# Antibody recognition of a fimbrial protein

The target was a fimbrial protein from Enterobacteriaceae: MNYRTLLRIVAGGLYMLISGTACSSGNGVEIDVSGTVVASGCDVSSTSQSVPVGDFSSATFKSVNDTSAEKELPITLTNCSSDISGAAVTFSGTADADNADLLALSDTSGTGGMASGVGIEILDPNKKPVALNSLSDEIPLTAGDNALTFYLRYKATQIPVSPGNASSIMYFDLVYQ

The starting antibody Fv, with heavy (HC) and light (LC) chains each numbered sequentially, was: VH: QVQLVQSGAEVKKPGSSVKVSCKASGYTLSTDSIHWVRQAPGQGLEWMGWILQKVGQKQYNEKFKGRVTITADKSTSTAYMELSSLRSEDTAVYYCARRSNYLGYWGQGTTVTVSS VL: DIQMTQSPSSLSASVGDRVTITCKASQNIDDNLAWYQQKPGKAPKSLISSASYLQSGVPSRFSGSGSGTDFTLTISSLQPEDFATYFCQQSYGQTFTFGQGTKVEIK

The predicted pose of the binder on its target:
């Protein structure tokens, strides 16, 4: 029952394309992020957000596994109960065809022109890779407010990387300890 | 408290099919990938495929493509692996596993014996 | 397909010995490698993820190293409960292939 999340993602993706991010010479991208809080423990201040990962030049990627600059993906938890010590997260989405740990690009607008040869890598607050579709290691939490800053970046899966639109959809779920 | 509980042992004839179930409790089945791995007697581990129900994505080991079907039923929190056109070399223990830092949670295994 | 080759296929060792098991990938898999322990009649148990990250509850005598194509599992001082079969596994591509295993036996 995630129709509310899907509606927000569709609306977000649509107005971002209209706002003219495509007027840059680069491959501007926003990745809609939505999540579900599983089990009580904290409030999630935003269950849906658009994260502009930014433009990239295909010339930046010389070898498979080369990465772009990172962009923050903040997940803010509030009112965490004193009974919890941590949370684990699962980021879910369509896996890249060449590397299952990476989020595949998808044509969320239906307009085509997609970049190829890259996937989206997720990094935890310590900048360690987090595999897509896999429960992460536990991240320590304290009572009250916690700011969990994850990071997104492009990672080359094929050379050469072909420029184009770079959109996708990703979900997250939290499991409290 | 995460548990993967598999269906019981099966004895099958060559040419038939087997469908092994893997029921998850303690988490939402659809949020991470479920893998199937088998082990023939005295042999190593052989990865068969995975499913991610949330987005409907699957991948199969090419060795089994055309014979294996991996599915999941979100309403019952159960994943399935069906292997058709069974041969004697398909005699193995079949495991389901949840991806948590690679394959962190495993079912107890289901022994499938294929004999005449 | 990415092939994983383990060495040795078996070894004999005494309690207290240092044990080293290697795993080679047929292509660069970065650090996308896990190590598992399996005892007879039981499902495998995850030991190490991302080549070097020890899983919760795994004793510190286990360590992993390597990146690219060459990886090593080390048991610094073998204990009686460590006699088992060890597997490496890659998770780089869409497939999740295992090495053939290394059986560690009592000398």
């Amino acid at each position: 029952m995630n129709y509310r999340t899907l509606l927000r993602i569709v609306a977000g993706g649509l107005y971002m394309l209209i706002s003219g991010t495509a007027c840059s010479s680069g491959n501007g991208v926003e990745i809609d992020v939505s999540g579900t809080v599983v089990a009580s423990g904290c409030d999630v201040s935003s269950t849906s957000q658009s994260v502009p990962v930014g433009d990239f030049s295909s010339a930046t990627f010389k070898s498979v596994n080369d990465t772009s600059a990172e962009k923050e993906l903040p997940i803010t938890l509030t009112n965490c109960s004193s009974d919890i010590s941590g949370a684990a997260v699962t980021f879910s989405g369509t896996a890249d065809a060449d590397n299952a740990d990476l989020l595949a690009l998808s044509d969320t607008s239906g307009t085509g022109g997609m970049a190829s040869g890259v996937g989206i890598e997720i990094l935890d607050p310590n900048k360690k890779p987090v595999a897509l579709n896999s429960l992460s290691d536990e991240i320590p939490l304290t009572a009250g407010d916690n700011a969990l800053t994850f990071y997104l970046r492009y990672k080359a899966t094929q050379i050469p990387v072909s420029p184009g639109n770079a959109s996708s959809i990703m979900y997250f779920d939290l499991v409290y300890q | 408290q995460v548990q993967l509980v598999q269906s019981g042992a099966e004895v099958k004839k060559p040419g038939s099919s087997v469908k092994v179930s893997c029921k998850a409790s303690g988490y939402t089945l659809s949020t991470d990938s479920i893998h199937w791995v088998r082990q023939a007697p005295g042999q190593g581990l052989e990865w068969m495929g995975w499913i991610l129900q949330k987005v409907g994505q699957k991948q199969y080991n090419e060795k089994f493509k055309g014979r294996v079907t991996i599915t999941a039923d979100k309403s019952t929190s159960t994943a399935y692996m069906e292997l058709s056109s069974l041969r004697s070399e398909d005699t193995a223990v079949y495991y389901c596993a949840r991806r948590s830092n690679y394959l962190g949670y495993w079912g107890q295994g289901t022994t499938v014996t294929v004999s005449s | 397909d990415i092939q994983m080759t383990q060495s040795p296929s078996s070894l004999s060792a005494s309690v207290g010995d240092r044990v080293t098991i290697t795993c080679k990938a047929s292509q660069n898999i970065d650090d996308n490698l896990a190590w598992y322990q399996q005892k007879p009649g039981k499902a495998p148990k995850s030991l190490i993820s991302s080549a070097s990250y020890l899983q919760s509850g795994v004793p510190s005598r286990f360590s992993g190293s390597g990146s690219g194509t060459d990886f090593t599992l080390t048991i610094s001082s073998l204990q009686p409960e460590d006699f088992a079969t060890y597997f490496c596994q890659q998770s780089y591509g869409q497939t999740f292939t295992f090495g053939q295993g290394t059986k560690v036996e009592i000398k």

All structures and binding effects described here were computed, not measured.

## The HC loops along target residues 133–135

The first mutant carried arginine in place of HC Ser100 and tyrosine in place of LC Ser91, and was predicted to be a far weaker binder than the starting design. HC Ser100 had rested against target Leu135, while LC Ser91 had grazed target Asp101. The mutant could not be placed reliably on the target, so crowding by the larger side chains was only a possible cause.

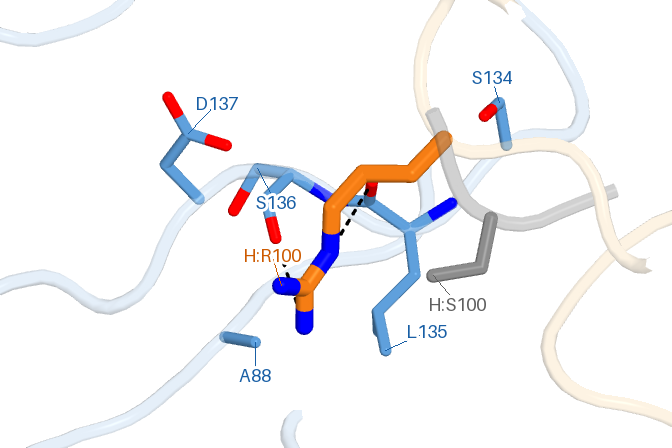
Arginine (orange) in place of HC Ser100 (gray), with target Ser134, Leu135 and Asp137 in blue. Dashes in these pictures mark polar contacts in a single prediction; the text goes by what most predictions agree on, which may be fewer bonds.

Serine in place of HC Arg99, with phenylalanine in place of LC Asn28, came out far behind in the prediction. Arg99 had formed a salt bridge with target Asp101 and a backbone hydrogen bond with target Leu135, whereas Asn28 had only brushed target Asn65. No dependable complex emerged, but serine could not have supplied the positive charge.

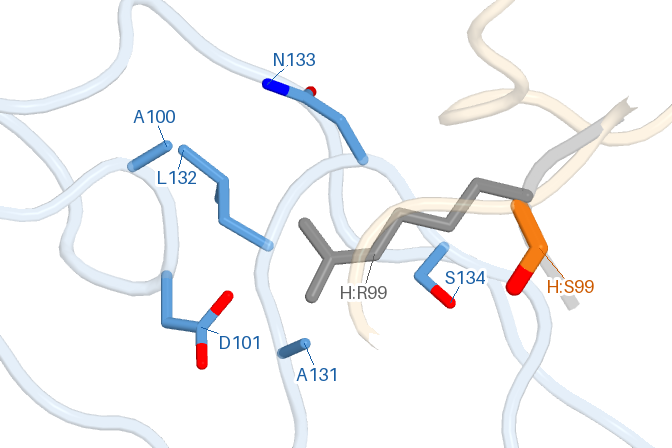
Serine in place of HC Arg99, overlaid on the earlier pose, near target Asp101 and Ser134.

Aspartate in place of both HC Ser33 and LC Gly93 was predicted to be severely damaging. Ser33 had hydrogen-bonded to the backbone of target Asn133, and Gly93 had skimmed target Asp98, Asn99 and Ala100. The new geometry was uncertain, though added negative charge plausibly suited this acidic region poorly.

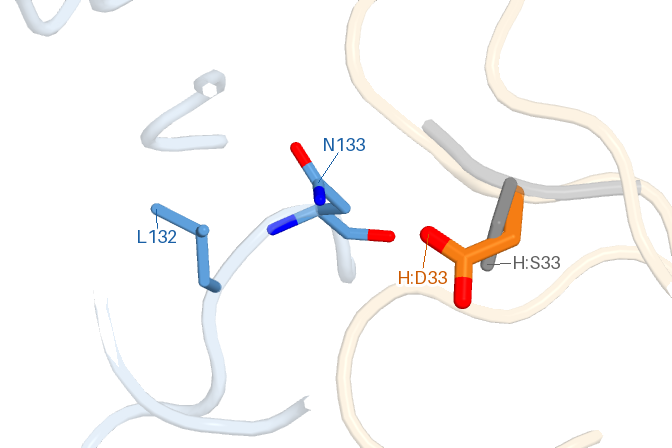
Aspartate in place of HC Ser33, overlaid on the earlier pose, near target Leu132 and Asn133.

Phenylalanine in place of HC Leu52, with proline in place of LC Asn32, was expected to hurt badly. Leu52 had leaned on target Asn133, and Asn32 had lain just within reach of target Asp101. Without a trustworthy model, aromatic bulk and a proline-distorted loop both remained possible explanations.

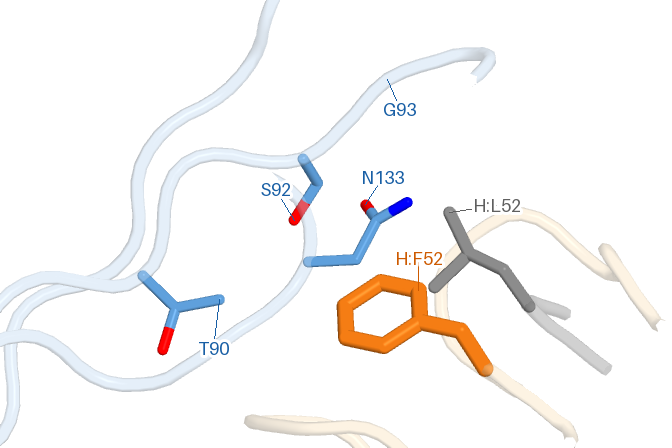
Phenylalanine in place of HC Leu52, near target Ser92, Gly93 and Asn133.

## CDR-H1 and CDR-H2 at the target's strands

Isoleucine in place of HC Thr31, with arginine in place of HC Lys54, was predicted to be advantageous, and this mutant became the current lead. Position 31 gave up a backbone hydrogen bond to target Ser92 but stayed against target Asp173. Arg54 kept lysine's contact with target Tyr171 and added a salt bridge to Asp173. Its broad guanidinium group may have reached the carboxylate more easily, although neither change was tried alone.

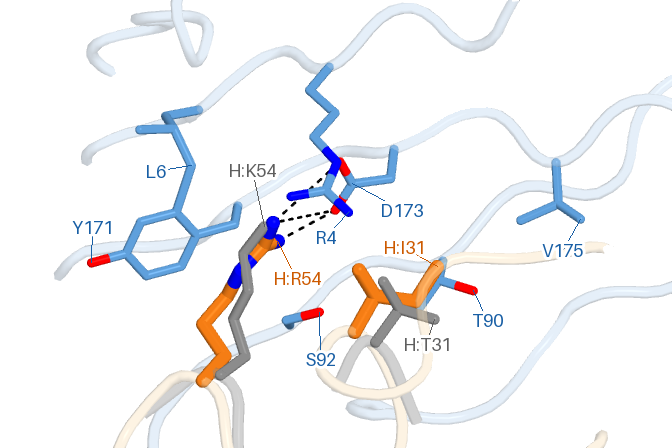
Arginine in place of HC Lys54 and isoleucine in place of HC Thr31, near target Ser92, Tyr171 and Asp173.

Serine in place of HC Asp32 came out ahead in the prediction and was carried forward. Its contact shifted from target Asn133 to Ser134, while LC Tyr92 lost touch with target Asn99. A small neutral hydroxyl was probably easier to bury beside these uncharged residues than a carboxylate, which holds water tightly.

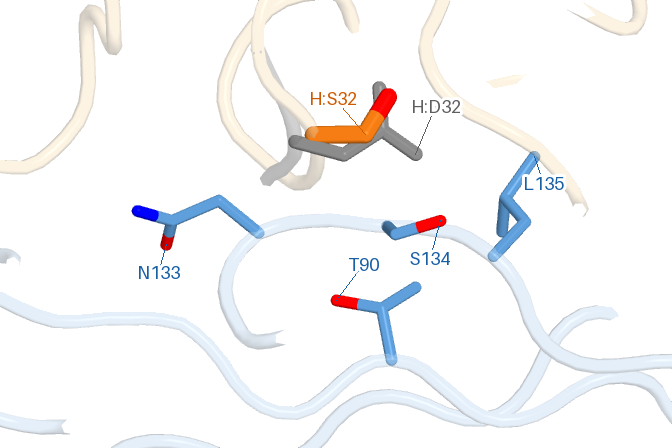
Serine in place of HC Asp32, near target Asn133 and Ser134.

## CDR-L3 beside target Ala97

Tyrosine in place of LC Gln94 was expected to give a much weaker binder. Glutamine had touched target Ala97 and hydrogen-bonded to the backbone of target Asp96. Tyrosine lay against both and bonded to the backbone of target Ala95 instead. This modest rearrangement did not explain so large a setback.

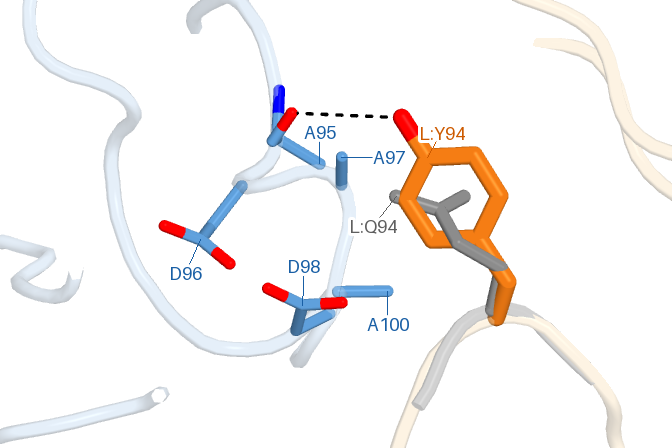
Tyrosine in place of LC Gln94, near target Ala95, Asp96 and Ala97.

## The HC around target Leu135 and the neighboring strands

Isoleucine in place of HC Tyr27, with methionine in place of HC Ser100, was expected to help, and both entered the current lead. Tyr27 had contacted target Leu135 and Val175; isoleucine kept only Val175, while methionine retained serine's contact with Leu135. Elsewhere, LC Gln94 reached target Asp98, HC Tyr105 left Leu135, and HC Asn101 lost hydrogen bonds to target Ser134 and Asp137. Better matching of nonpolar surfaces may have outweighed these losses, but the share of each change was unknown.

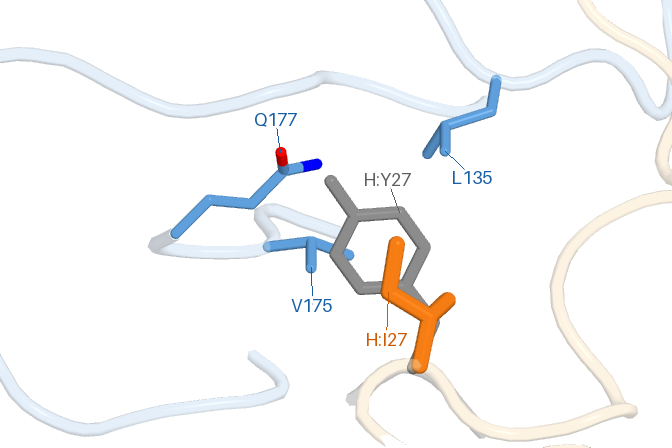
Isoleucine in place of HC Tyr27, near target Leu135 and Val175.

Phenylalanine in place of HC Ile31 was predicted to be damaging. The ring preserved the contacts with target Thr90 and Asp173 and extended to target Arg4 and Val175, while the backbone hydrogen-bonded to Thr90. The wider footprint offered no evident reason for the decline.

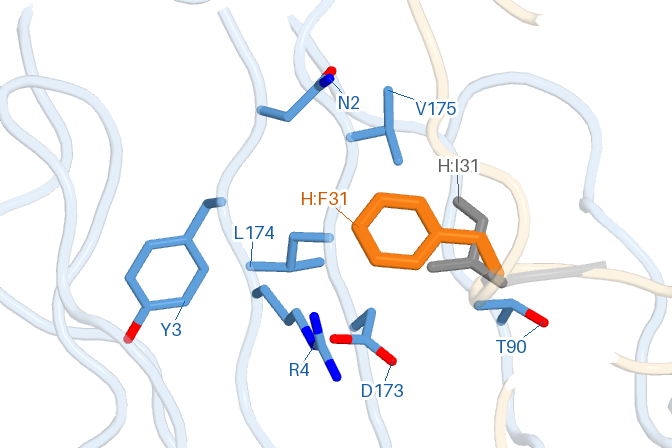
Phenylalanine in place of HC Ile31, near target Arg4, Thr90, Asp173 and Val175.

Aspartate in place of HC Arg98 fell far behind the current lead in the prediction. Arginine had scarcely reached target Leu135, yet the mutant had no well-defined binding mode. An arginine at the base of CDR-H3 often braces that loop, so the charge reversal may have disturbed the antibody itself.

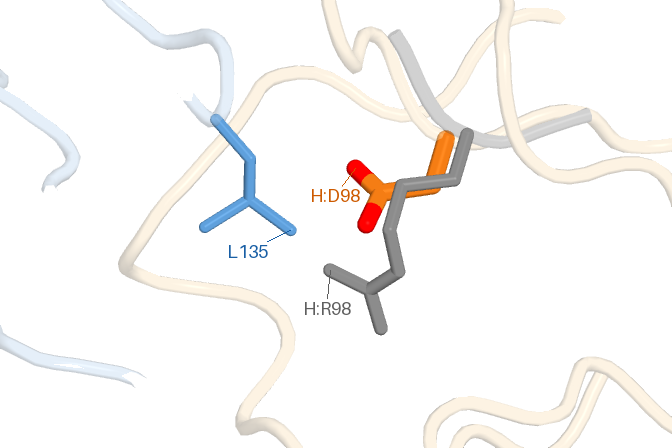
Aspartate in place of HC Arg98, near target Leu135.

Leucine in place of HC Ile31, with lysine in place of HC Tyr102, was expected to weaken binding greatly. Leucine still met target Thr90 and Asp173 and added a backbone hydrogen bond to Thr90. Neither residue at position 102 engaged the target consistently, and the contacts left the result unexplained.

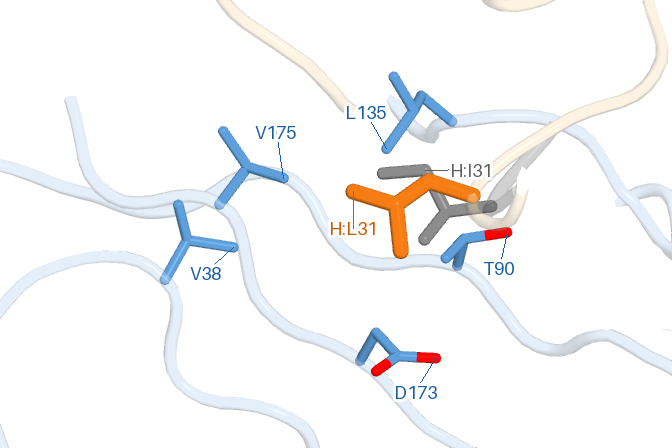
Leucine in place of HC Ile31, near target Thr90 and Asp173.

Asparagine in place of HC Arg99, with proline in place of LC Gly93, was predicted to be highly damaging. Asparagine held on to target Ser134 and Leu135 but lost the salt bridge to target Asp101. Proline exchanged glycine's backbone hydrogen bond with target Ala100 for packing against Ala100 and Asp101. Either loss could have mattered, since asparagine lacks a charge and proline lacks a backbone NH.

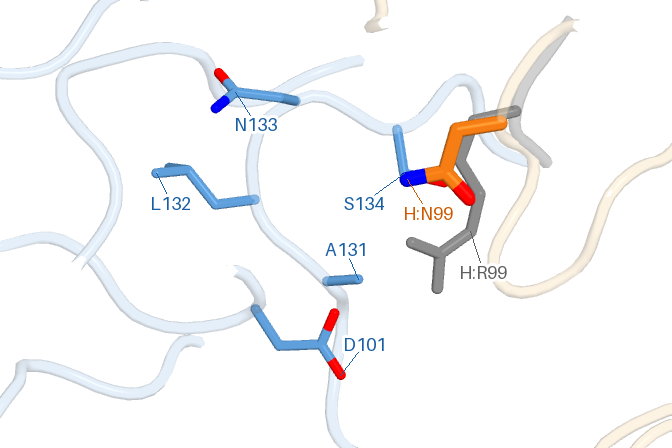
Asparagine in place of HC Arg99, near target Asp101 and Ser134.

With isoleucine in place of HC Val55, the mutant came out far behind in the prediction. Valine had sat against target Gly93 and Thr94, whereas isoleucine met target Ser92, Gly93 and Tyr171. Among several nearby shifts, HC Arg54 lost its hydrogen bond to Ser92 and HC Ile31 left target Thr90. Even a little extra bulk seemed to unsettle this patch.

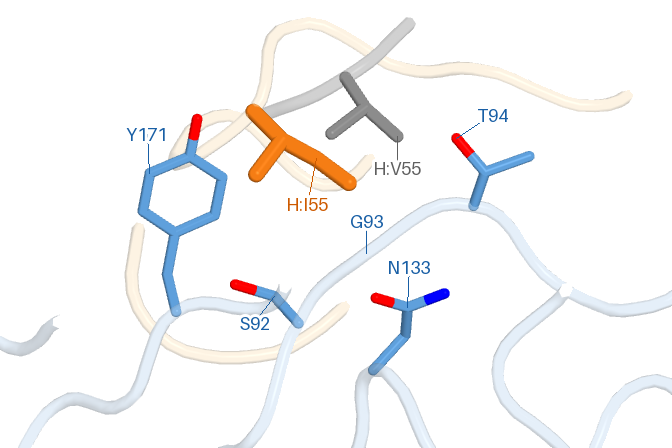
Isoleucine in place of HC Val55, near target Ser92, Gly93 and Tyr171.

## The LC loops and HC position 31

Isoleucine in place of LC Gly93 was expected to hurt. The backbone hydrogen bond with target Ala100 gave way to glancing contacts, and LC Gln94 parted from target Asp98. A branched side chain probably hindered the close backbone approach that glycine allowed.

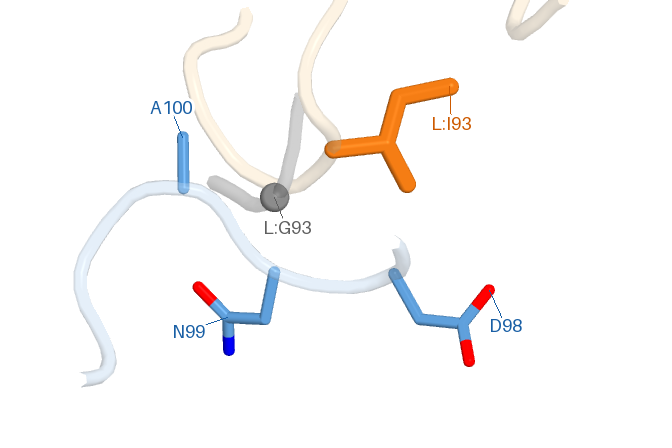
Isoleucine in place of LC Gly93, near target Asp98, Asn99 and Ala100.

Glycine in place of HC Ile31, with asparagine in place of LC Tyr53, was expected to make a weaker binder. Isoleucine's packing against target Thr90 and Asp173 faded to faint contact, while position 53 stayed marginal, brushing target Lys128 rather than Asp137. The lost packing was a plausible cause, though it was not isolated.

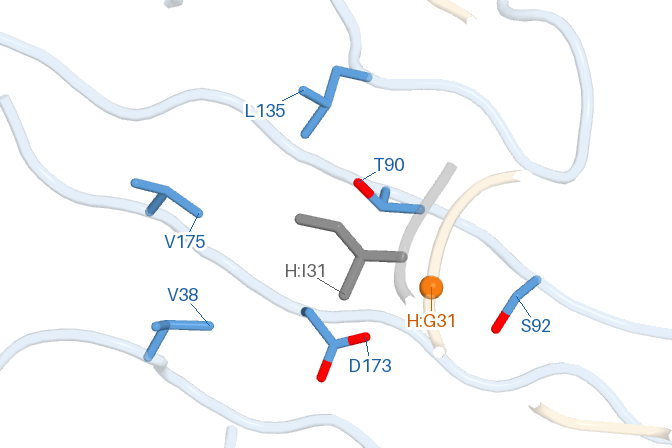
Glycine in place of HC Ile31, near target Thr90, Ser92 and Asp173.

Leucine in place of LC Tyr92, with alanine in place of LC Gly93, came out behind in the prediction. Tyrosine had hydrogen-bonded to target Asn65 and glycine to target Ala100, but neither replacement held a lasting contact. Leucine's lack of a polar group and alanine's added methyl could each have contributed.

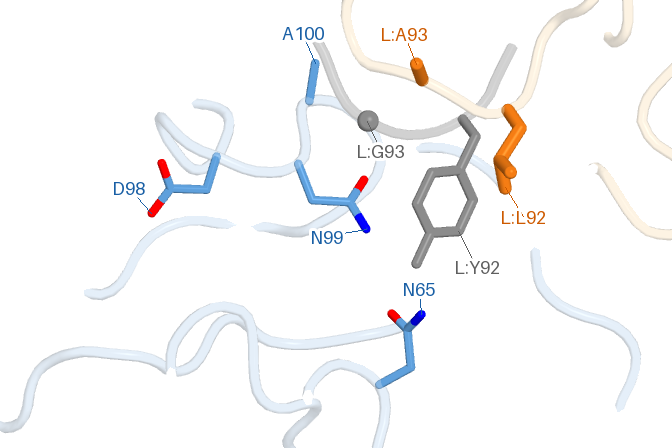
Alanine in place of LC Gly93 and leucine in place of LC Tyr92, near target Asn65 and Ala100.

## The interface as a whole

The best design combined HC Ile27, Ile31, Ser32, Arg54 and Met100 with the original LC. Its interface was modelled with confidence, and it was expected to be a much stronger binder than the starting design.

Its sequence was: VH: QVQLVQSGAEVKKPGSSVKVSCKASGITLSISSIHWVRQAPGQGLEWMGWILQRVGQKQYNEKFKGRVTITADKSTSTAYMELSSLRSEDTAVYYCARRMNYLGYWGQGTTVTVSS VL: DIQMTQSPSSLSASVGDRVTITCKASQNIDDNLAWYQQKPGKAPKSLISSASYLQSGVPSRFSGSGSGTDFTLTISSLQPEDFATYFCQQSYGQTFTFGQGTKVEIK

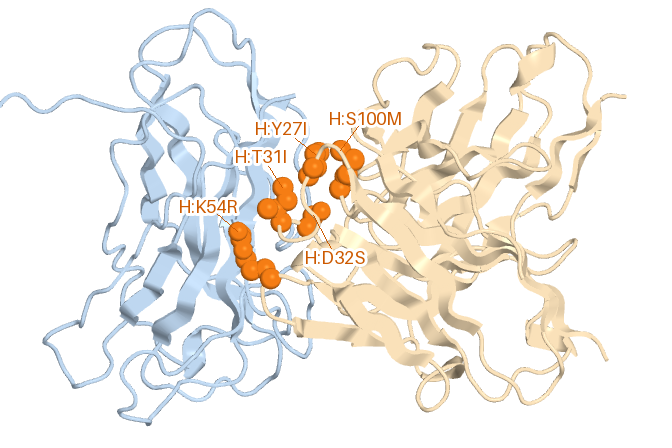
The final complex, with the target pale blue, the binder pale orange and the changed side chains as orange spheres.

The predictions favored arginines opposite the target's aspartates, with HC Arg54 at Asp173 and HC Arg99 at Asp101. They also favored nonpolar side chains at HC 27, 31 and 100, against target Val175, Thr90 and Leu135 respectively, although these, like Arg54, arrived in paired changes. Serines at HC 32 and 33 suited target Ser134 and Asn133. On the LC, the preferred arrangement kept Tyr92 bonded to target Asn65, Gly93 close to the backbone of target Ala100, and Gln94 beside target Ala97.

The predictions disfavored extra bulk at HC Ile31, HC Val55, LC Gly93 and LC Gln94, as well as charge reversal at HC Arg98 and both mutants lacking HC Arg99. Overall, they rewarded matched charge and close fit more than a larger footprint.